Q: What is the target, and where does the binder sit?

A: It is a ferredoxin from Bacillota, and the binder, a nanobody, is modelled against a patch of its helices. All structures and binding effects here come from computation, not measurement.

Q: The target sequence is: MVETIQNCEAVCEHMTTHLKHRYDIHYRVRQLQFLRDCADICGLTAKFIARNSCFAKQAATLCAYICEVCGAECARFPDAESQSCAQICMHCARECRAFVIM

The starting nanobody, our first parent, is: QVQLQESGGGTVQPGGSLKLSCSAAPEDISRFFAMGWFRQAPGQEREFVAGILLKDGFTYYADSVKGRFTISRDNAMNAVYLQMNSVKAEDTAVYYCAAGRRPGATFSEEYYQYWGQGTQVTVSS

Predicted starting complex, target first:
């Protein structure tokens, strides 16, 4: 579970660097904003789960929502990187929701 | 030391099927976080094809192969597979198996620590 969230963090962070070099970056502003937020909340959520924070489920709830929004935005774009990122974000969201109901 | 070994490459007609295998012996594949397939056509950069997260079996694909290729694992055979269906001429490449031990950007080539030597797949009419 923590490892899945850390994978999503790393993928989203990688994507922020990838997108800034694209010729079509002006059409990707929303995607970039969501990727940054998704990477940040994934990193925080992984930390809270690892330390057994009493706020871990609340962070995971927000993480799931942000990962769903980020994944949906990534899925709008045809490039291989965006499509792979969308799949990983949606997987992370499902894992976060599973953690919340444990 | 970990050595990944691909097999199953060869020549296939357009629209046909081929199954690639990757062995990590003597290493248990469950010791990796992710395994995946990359490919490189002549004069091209190596590109991501498909990946699998080994703890939960989650699979993900490059858009160019989604719906046609399937990555899978067999823990009993200690192997990861790439089932290639409905192959096209643009699928012609050397296919590489790769593995990484820790979470990371698993569609990126730079994430992977261990690589096989590659197996040639040729799609010709």
């Amino acid at each position: 579970m923590v490892e899945t969230i850390q994978n999503c963090e790393a993928v989203c962070e990688h994507m922020t660097t990838h997108l800034k070099h694209r010729y079509d970056i002006h059409y990707r502003v929303r995607q970039l904003q969501f990727l940054r937020d998704c990477a940040d909340i994934c990193g925080l959520t992984a930390k809270f789960i690892a330390r057994n924070s009493c706020f871990a489920k609340q962070a995971a709830t927000l993480c799931a929502y942000i990962c769903e929004v980020c994944g949906a935005e990534c899925a709008r774009f045809p490039d291989a990187e965006s499509q792979s990122c969308a799949q990983i974000c949606m997987h992370c969201a499902r894992e976060c929701r599973a953690f919340v109901i444990m | 030391q970990v050595q990944l070994q691909e097999s199953g490459g060869g020549t296939v007609q357009p629209g046909g099927s081929l199954k690639l295998s990757c062995s990590a012996a003597p290493e248990d594949i469950s010791r990796f976080f992710a395994m995946g397939w990359f490919r490189q056509a002549p004069g091209q950069e190596r590109e991501f094809v498909a990946g699998i997260l080994l703890k939960d079996g989650f699979t993900y694909y490059a858009d160019s192969v989604k719906g046609r290729f399937t990555i899978s694992r067999d823990n009993a055979m200690n192997a990861v597979y790439l089932q290639m269906n409905s192959v096209k001429a643009e699928d012609t490449a050397v296919y590489y198996c790769a593995a990484g031990r820790r979470p990371g950007a698993t569609f990126s080539e730079e994430y992977y620590q261990y690589w096989g030597q590659g197996t040639q797949v040729t799609v010709s009419s």

Numbering runs sequentially along each chain, not by an antibody scheme. Each step swaps binder residues in the parent, the best design so far.

Take F58L with S108Y. F58 in CDR2 lies against target Q87, I88 and H91, while S108 in CDR3 grazes target H14. Is the pair favourable or unfavourable for binding?

A: Strongly unfavourable, by prediction, with no reliable pose, so the parent stays. Leucine may cover less of the helix than the ring does, or tyrosine may crowd the edge.

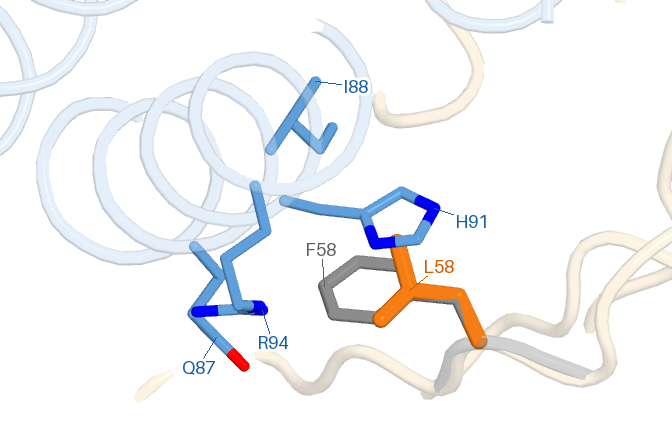
F58L laid onto the parent's pose, old side chain gray and new orange, with target Q87, I88, H91 and R94 blue. The close-ups each come from a single predicted structure, whose polar contacts are dashed; a bond that most other predictions lack is treated as absent in the text.

Q: Next come D56S and S108N. D56 in CDR2 hydrogen-bonds to target H91, close to the like-charged E95, and S108 skims target H14. Is binding diminished?

A: Yes, predicted binding is greatly diminished, and the placement is uncertain. Serine removes a possible repulsion but may be too short to keep the hydrogen bond. S108N could also contribute.

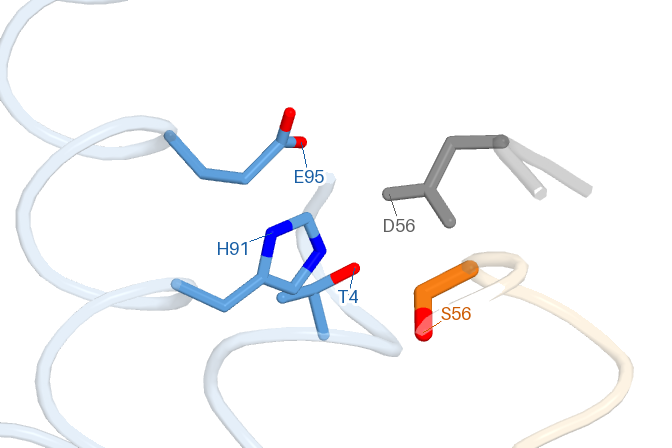
D56S beside target T4, H91 and E95.

Q: In CDR3, A105 touches target H14 and T106 hydrogen-bonds to target N7. How do A105V and T106V change binding?

A: They boost predicted binding, and both enter the parent. V105 still meets target H14, while V106 gives up the hydrogen bond and rests on target I88. Binder F107 loses contact with target H14, M15 and C85. Valine resembles threonine with a methyl in place of the hydroxyl, which plausibly suits the nonpolar I88, though neither swap can take the credit alone.

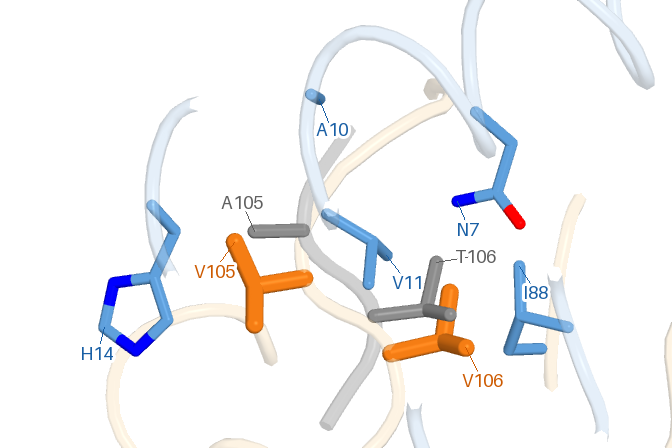
A105V and T106V with target N7, A10, V11, H14 and I88.

Q: F58 now contacts target Q87 and H91, and Y60 lies on target Q87 and I88. Which way does affinity move with F58L and Y60K?

A: Sharply downward in the prediction, with no dependable pose. Both aromatic rings leave this stretch of helix, and lysine may bring a charge uncomfortably near target I88.

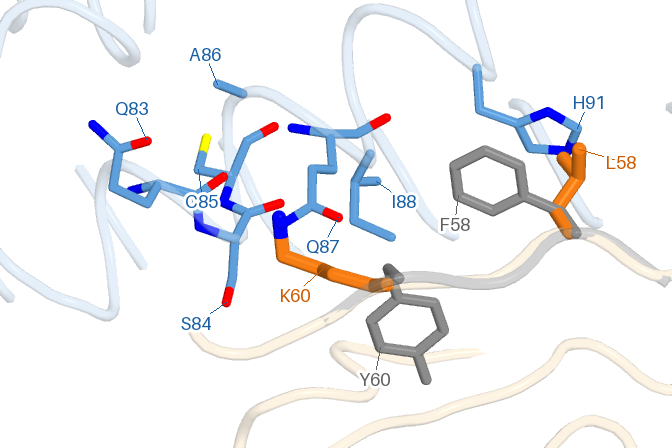
F58L and Y60K laid onto the parent's pose, by target Q83, S84, Q87, I88 and H91.

Q: D56 hydrogen-bonds to target H91, and the backbone of G104 to target N7. Does D56S with G104Y hurt or help?

A: It hurts predicted binding badly, and no clear arrangement emerges. Both bonds may be at risk: serine has less reach, and tyrosine adds bulk where glycine lets the loop approach closely.

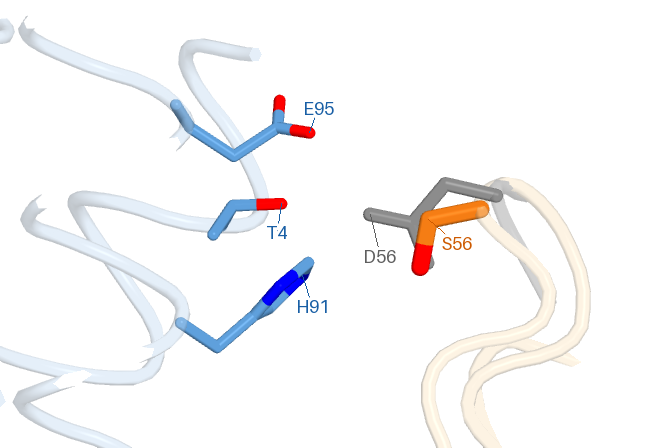
D56S with target T4, H91 and E95.

Q: F33 in CDR1 sits against target E3 and N7, and F107 against target V11, E81 and S84. Are F33S and F107L favourable together?

A: They are predicted to be highly unfavourable, leaving the docking unresolved. Removing rings from both CDR1 and CDR3 probably costs too much packing surface, though the blame cannot be divided.

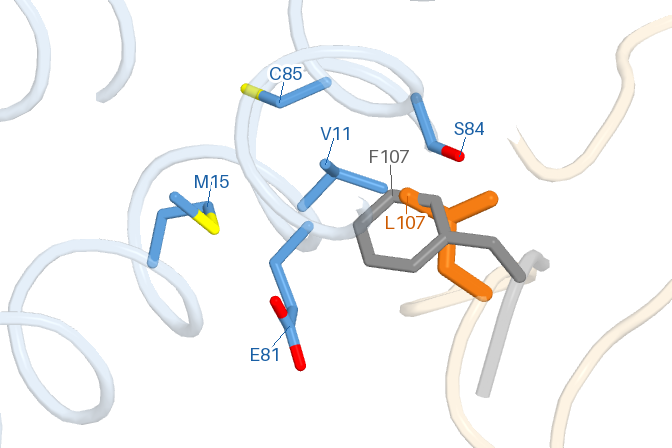
F107L among target V11, M15, E81, S84 and C85.

Q: D56E alters the hydrogen-bond partner of target H91, and Y60V replaces the ring on target Q87 and I88. Is binding diminished in this variant?

A: Yes, severely, according to the model, which cannot settle on a pose. Glutamate keeps the charge but may carry it nearer target E95, and valine may fall short of the surface tyrosine covers.

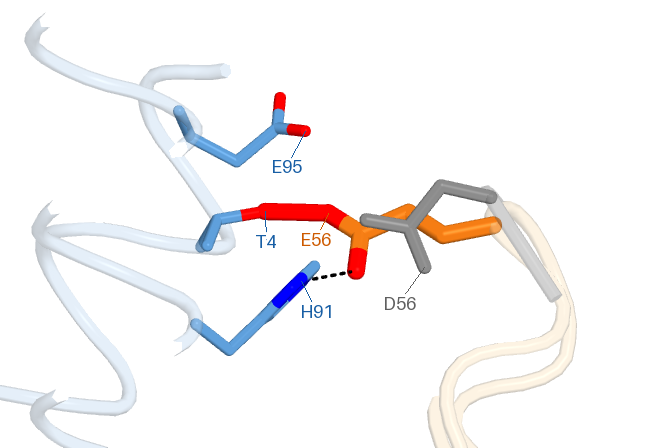
D56E near target T4, H91 and E95.

Q: What do G104F and F107D do to binding, given G104's backbone bond to target N7 and F107's seat on target V11, E81 and S84?

A: They erode predicted binding heavily, with no trustworthy complex. Aspartate would put a negative charge beside the target's acidic E81 and nonpolar V11, a likely mismatch, and the ring at 104 may not fit.

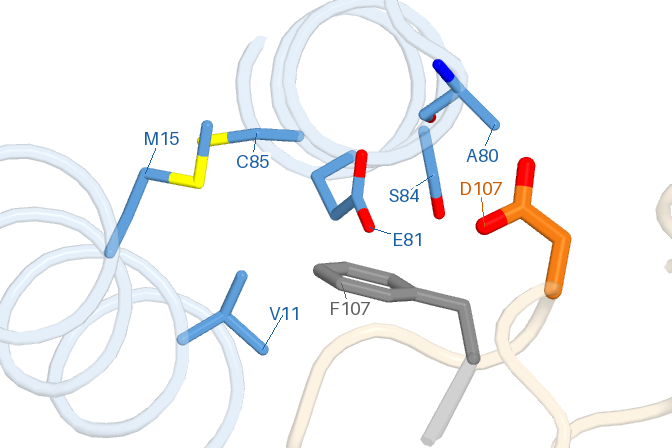
F107D among target V11, M15, E81 and S84.

Q: G104L and F107I change those same residues, the glycine at target N7 and the ring on target V11, E81 and S84. Where does affinity go?

A: Far downward, as computed, and the pose is in doubt. Isoleucine keeps 107 nonpolar, so perhaps the flat ring shape matters, or position 104 has no room for leucine, or both.

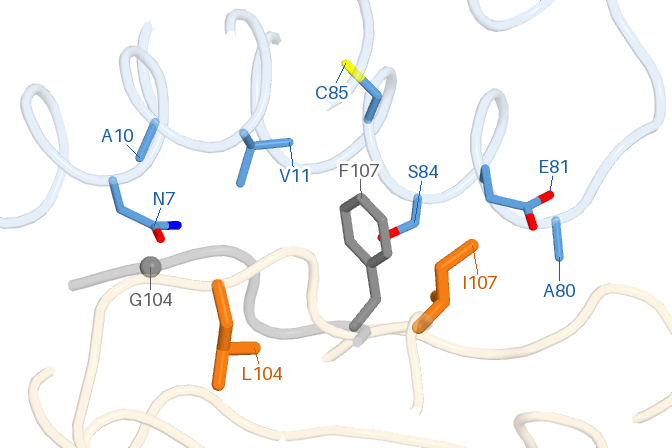
F107I and G104L with target N7, A10, V11, E81 and S84.

Q: F33 leans on target E3 and N7, while L53 in CDR2 only brushes target N7 and H91. Do F33I and L53G help or hurt?

A: They hurt greatly in the prediction, which gives no firm placement. L53's faint contacts do not explain that. Glycine might loosen CDR2, or isoleucine, branched next to the backbone, might sit poorly at 33.

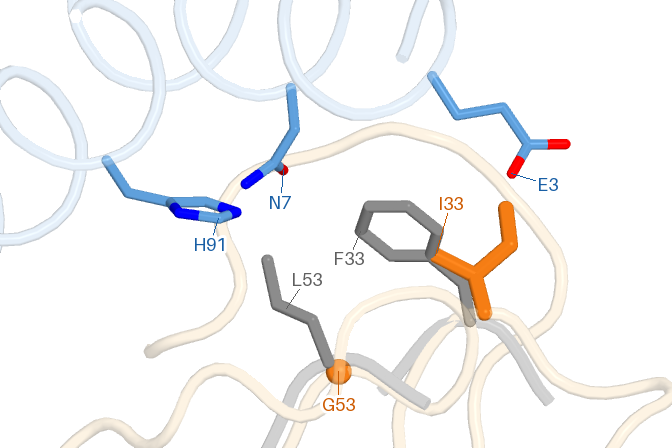
F33I and L53G with target E3, N7 and H91.

Q: Consider F33L with G57D. F33 touches target E3 and N7, and G57 in CDR2 has no consistent target contact. Favourable or unfavourable?

A: Favourable, by prediction, and both swaps join the two valines in the parent. L33 keeps target E3 but leaves N7, and D57 makes no lasting contact. In CDR3, V105 gains target A10 and V11, F107 gains target I88, and P103 loses target N7. A smaller residue at 33 may let CDR3 settle onto the nonpolar patch, or D57 may influence the shape of CDR2. The two effects are not separated.

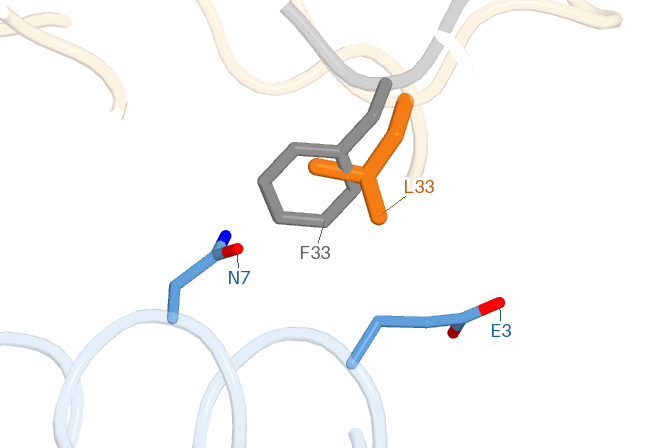
F33L beside target E3 and N7.

Q: L53 lightly meets target N7 and H91, and V105 now covers target A10, V11 and H14. Do L53F and V105A diminish binding?

A: Yes, modelled binding drops steeply, without a credible pose. Alanine probably gives up some of valine's packing. Yet the starting design docks with alanine there, so crowding by F53 is also a suspect.

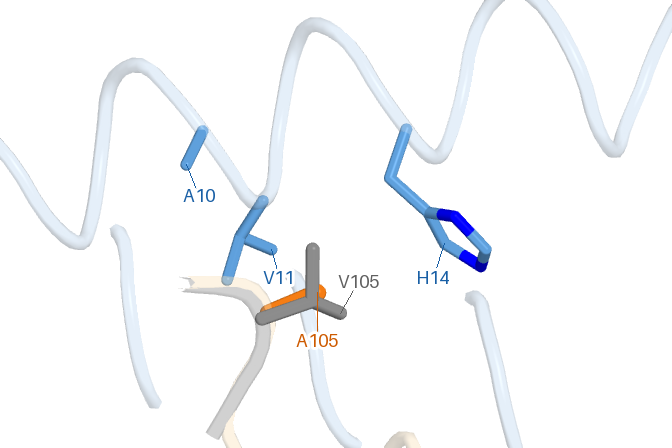
V105A facing target A10, V11 and H14.

Q: How does binding change with L53P and P103R? L53 is at the fringe of target N7 and H91, and P103 rests on target E3 and Q6.

A: It is predicted to erode badly, and no new contacts can be trusted. Proline restricts the backbone, so adding it to CDR2 and removing it from CDR3 could disturb both loops.

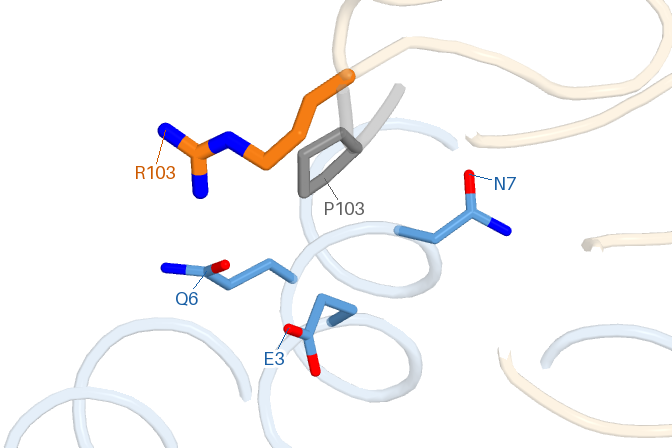
P103R near target E3, Q6 and N7.

Q: With D56 bonded to target H91 and P103 against target E3 and Q6, which direction do D56P and P103L take affinity?

A: Steeply downward, the model suggests, with the orientation undetermined. Proline's side chain cannot make aspartate's hydrogen bond, and leucine at 103 may leave CDR3 less well braced.

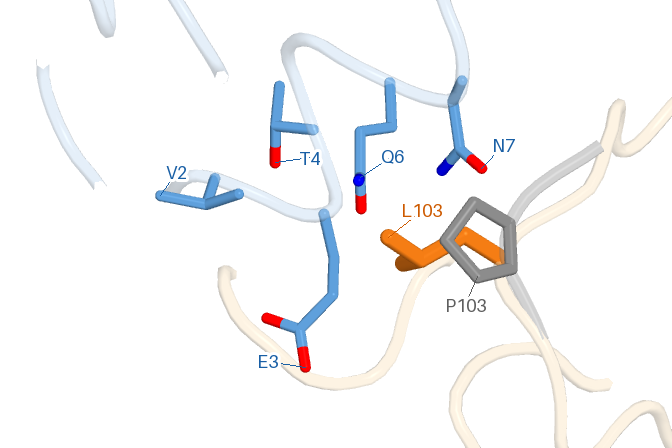
P103L laid onto the parent's pose, with target E3, T4, Q6 and N7.

Q: F58 covers target Q87 and H91, and V105 covers target A10, V11 and H14. Does F58L plus V105Q hurt or help?

A: It hurts predicted binding by a wide margin, and no convincing pose appears. Glutamine would bring a polar amide onto a mostly nonpolar spot, while leucine may be a poor substitute for a ring against histidine.

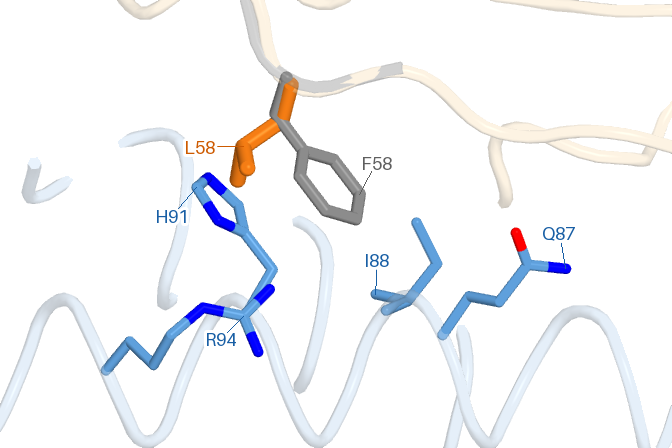
F58L laid onto the parent's pose, by target Q87, I88, H91 and R94.

Q: Y60 lies along target Q87 and I88, and G104's backbone bonds to target N7. Is Y60T with G104Q favourable?

A: It is computed to be very unfavourable, with no secure placement. Threonine keeps a hydroxyl but lacks tyrosine's reach, and glutamine may not allow the backbone shape glycine adopts.

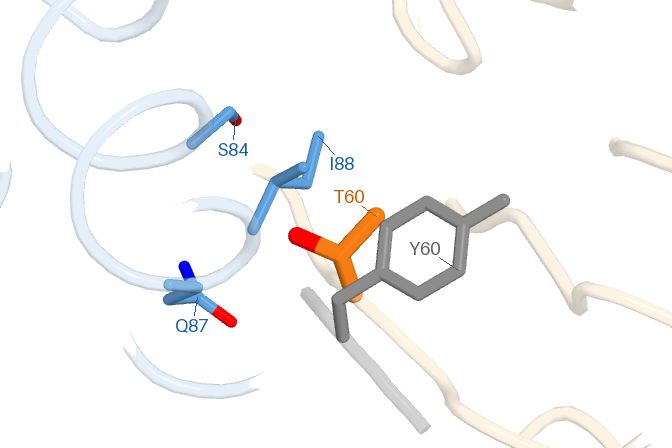
Y60T beside target S84, Q87 and I88.

Q: F58 meets target Q87 and H91, and F107 spans target V11, E81, S84 and I88. Is binding diminished with F58L and F107N?

A: Yes, expected binding is much weaker, and the complex is poorly defined. Small, polar asparagine seems ill suited to target V11 and I88, although F58L appears in other poor variants and may share the blame.

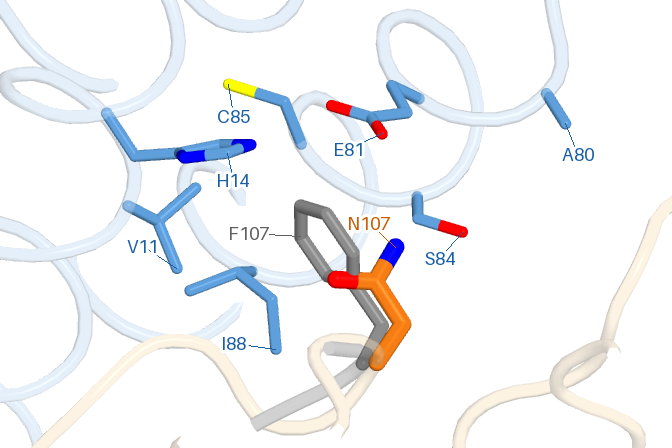
F107N laid onto the parent's pose, among target V11, H14, E81, S84 and I88.

Q: D56 hydrogen-bonds to target H91 near E95, and F58 presses on target Q87 and H91. What do D56L and F58W do to binding?

A: They erode it greatly in the prediction, again without a reliable pose. Leucine removes the like charge but also the hydrogen-bonding group, and tryptophan, though aromatic, may be too large.

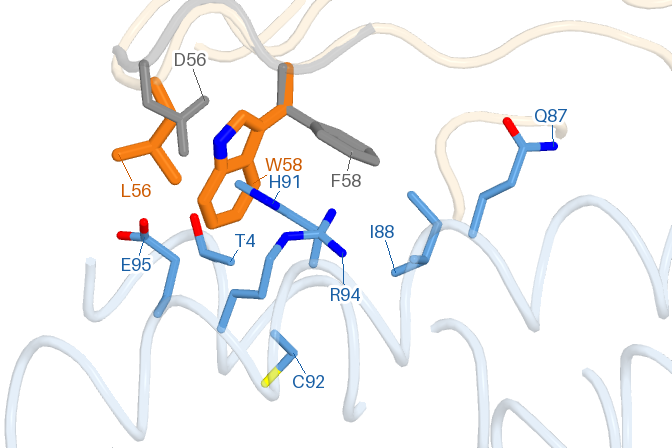
F58W and D56L laid onto the parent's pose, with target Q87, I88, H91, R94 and E95.

Q: Which design comes out best overall?

A: The one carrying F33L, G57D, A105V and T106V. Its predicted binding is far better than the start's, and its modelled interface is moderately confident. Its sequence is: QVQLQESGGGTVQPGGSLKLSCSAAPEDISRFLAMGWFRQAPGQEREFVAGILLKDDFTYYADSVKGRFTISRDNAMNAVYLQMNSVKAEDTAVYYCAAGRRPGVVFSEEYYQYWGQGTQVTVSS

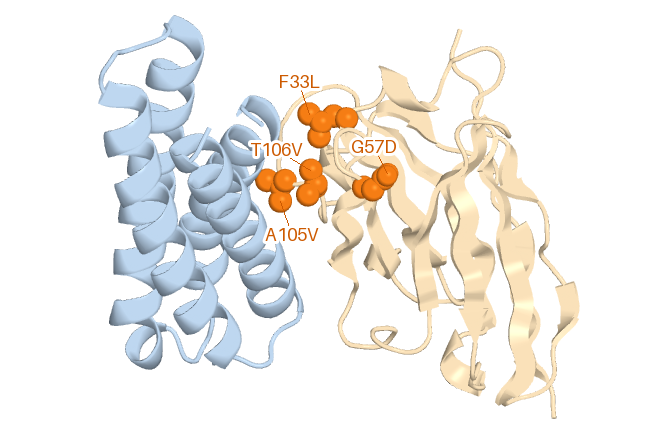
The whole final complex, target pale blue and binder pale orange, with side chains that differ from the start as orange spheres.

Q: So what does this target want from a binder?

A: The predictions favour nonpolar cover for the target's A10, V11, H14 and I88, supplied by compact valines at binder 105 and 106 and phenylalanine at 107. The binder's aromatic F58 and Y60 cover target Q87, I88 and H91, while its L33 and P103 meet target E3.

Polar contacts surround that packing. Binder K55 forms a salt bridge with target E3, binder D56 hydrogen-bonds to target H91, and the backbones of binder G104 and Y61 bond to target N7 and Q87, respectively.

The predictions argue against replacing the binder's rings at 58, 60 and 107, putting polar groups at 105 or 107, adding bulk at 104, or disturbing L53, D56 and P103. Every swap comes paired with another, so each single-position preference remains an inference.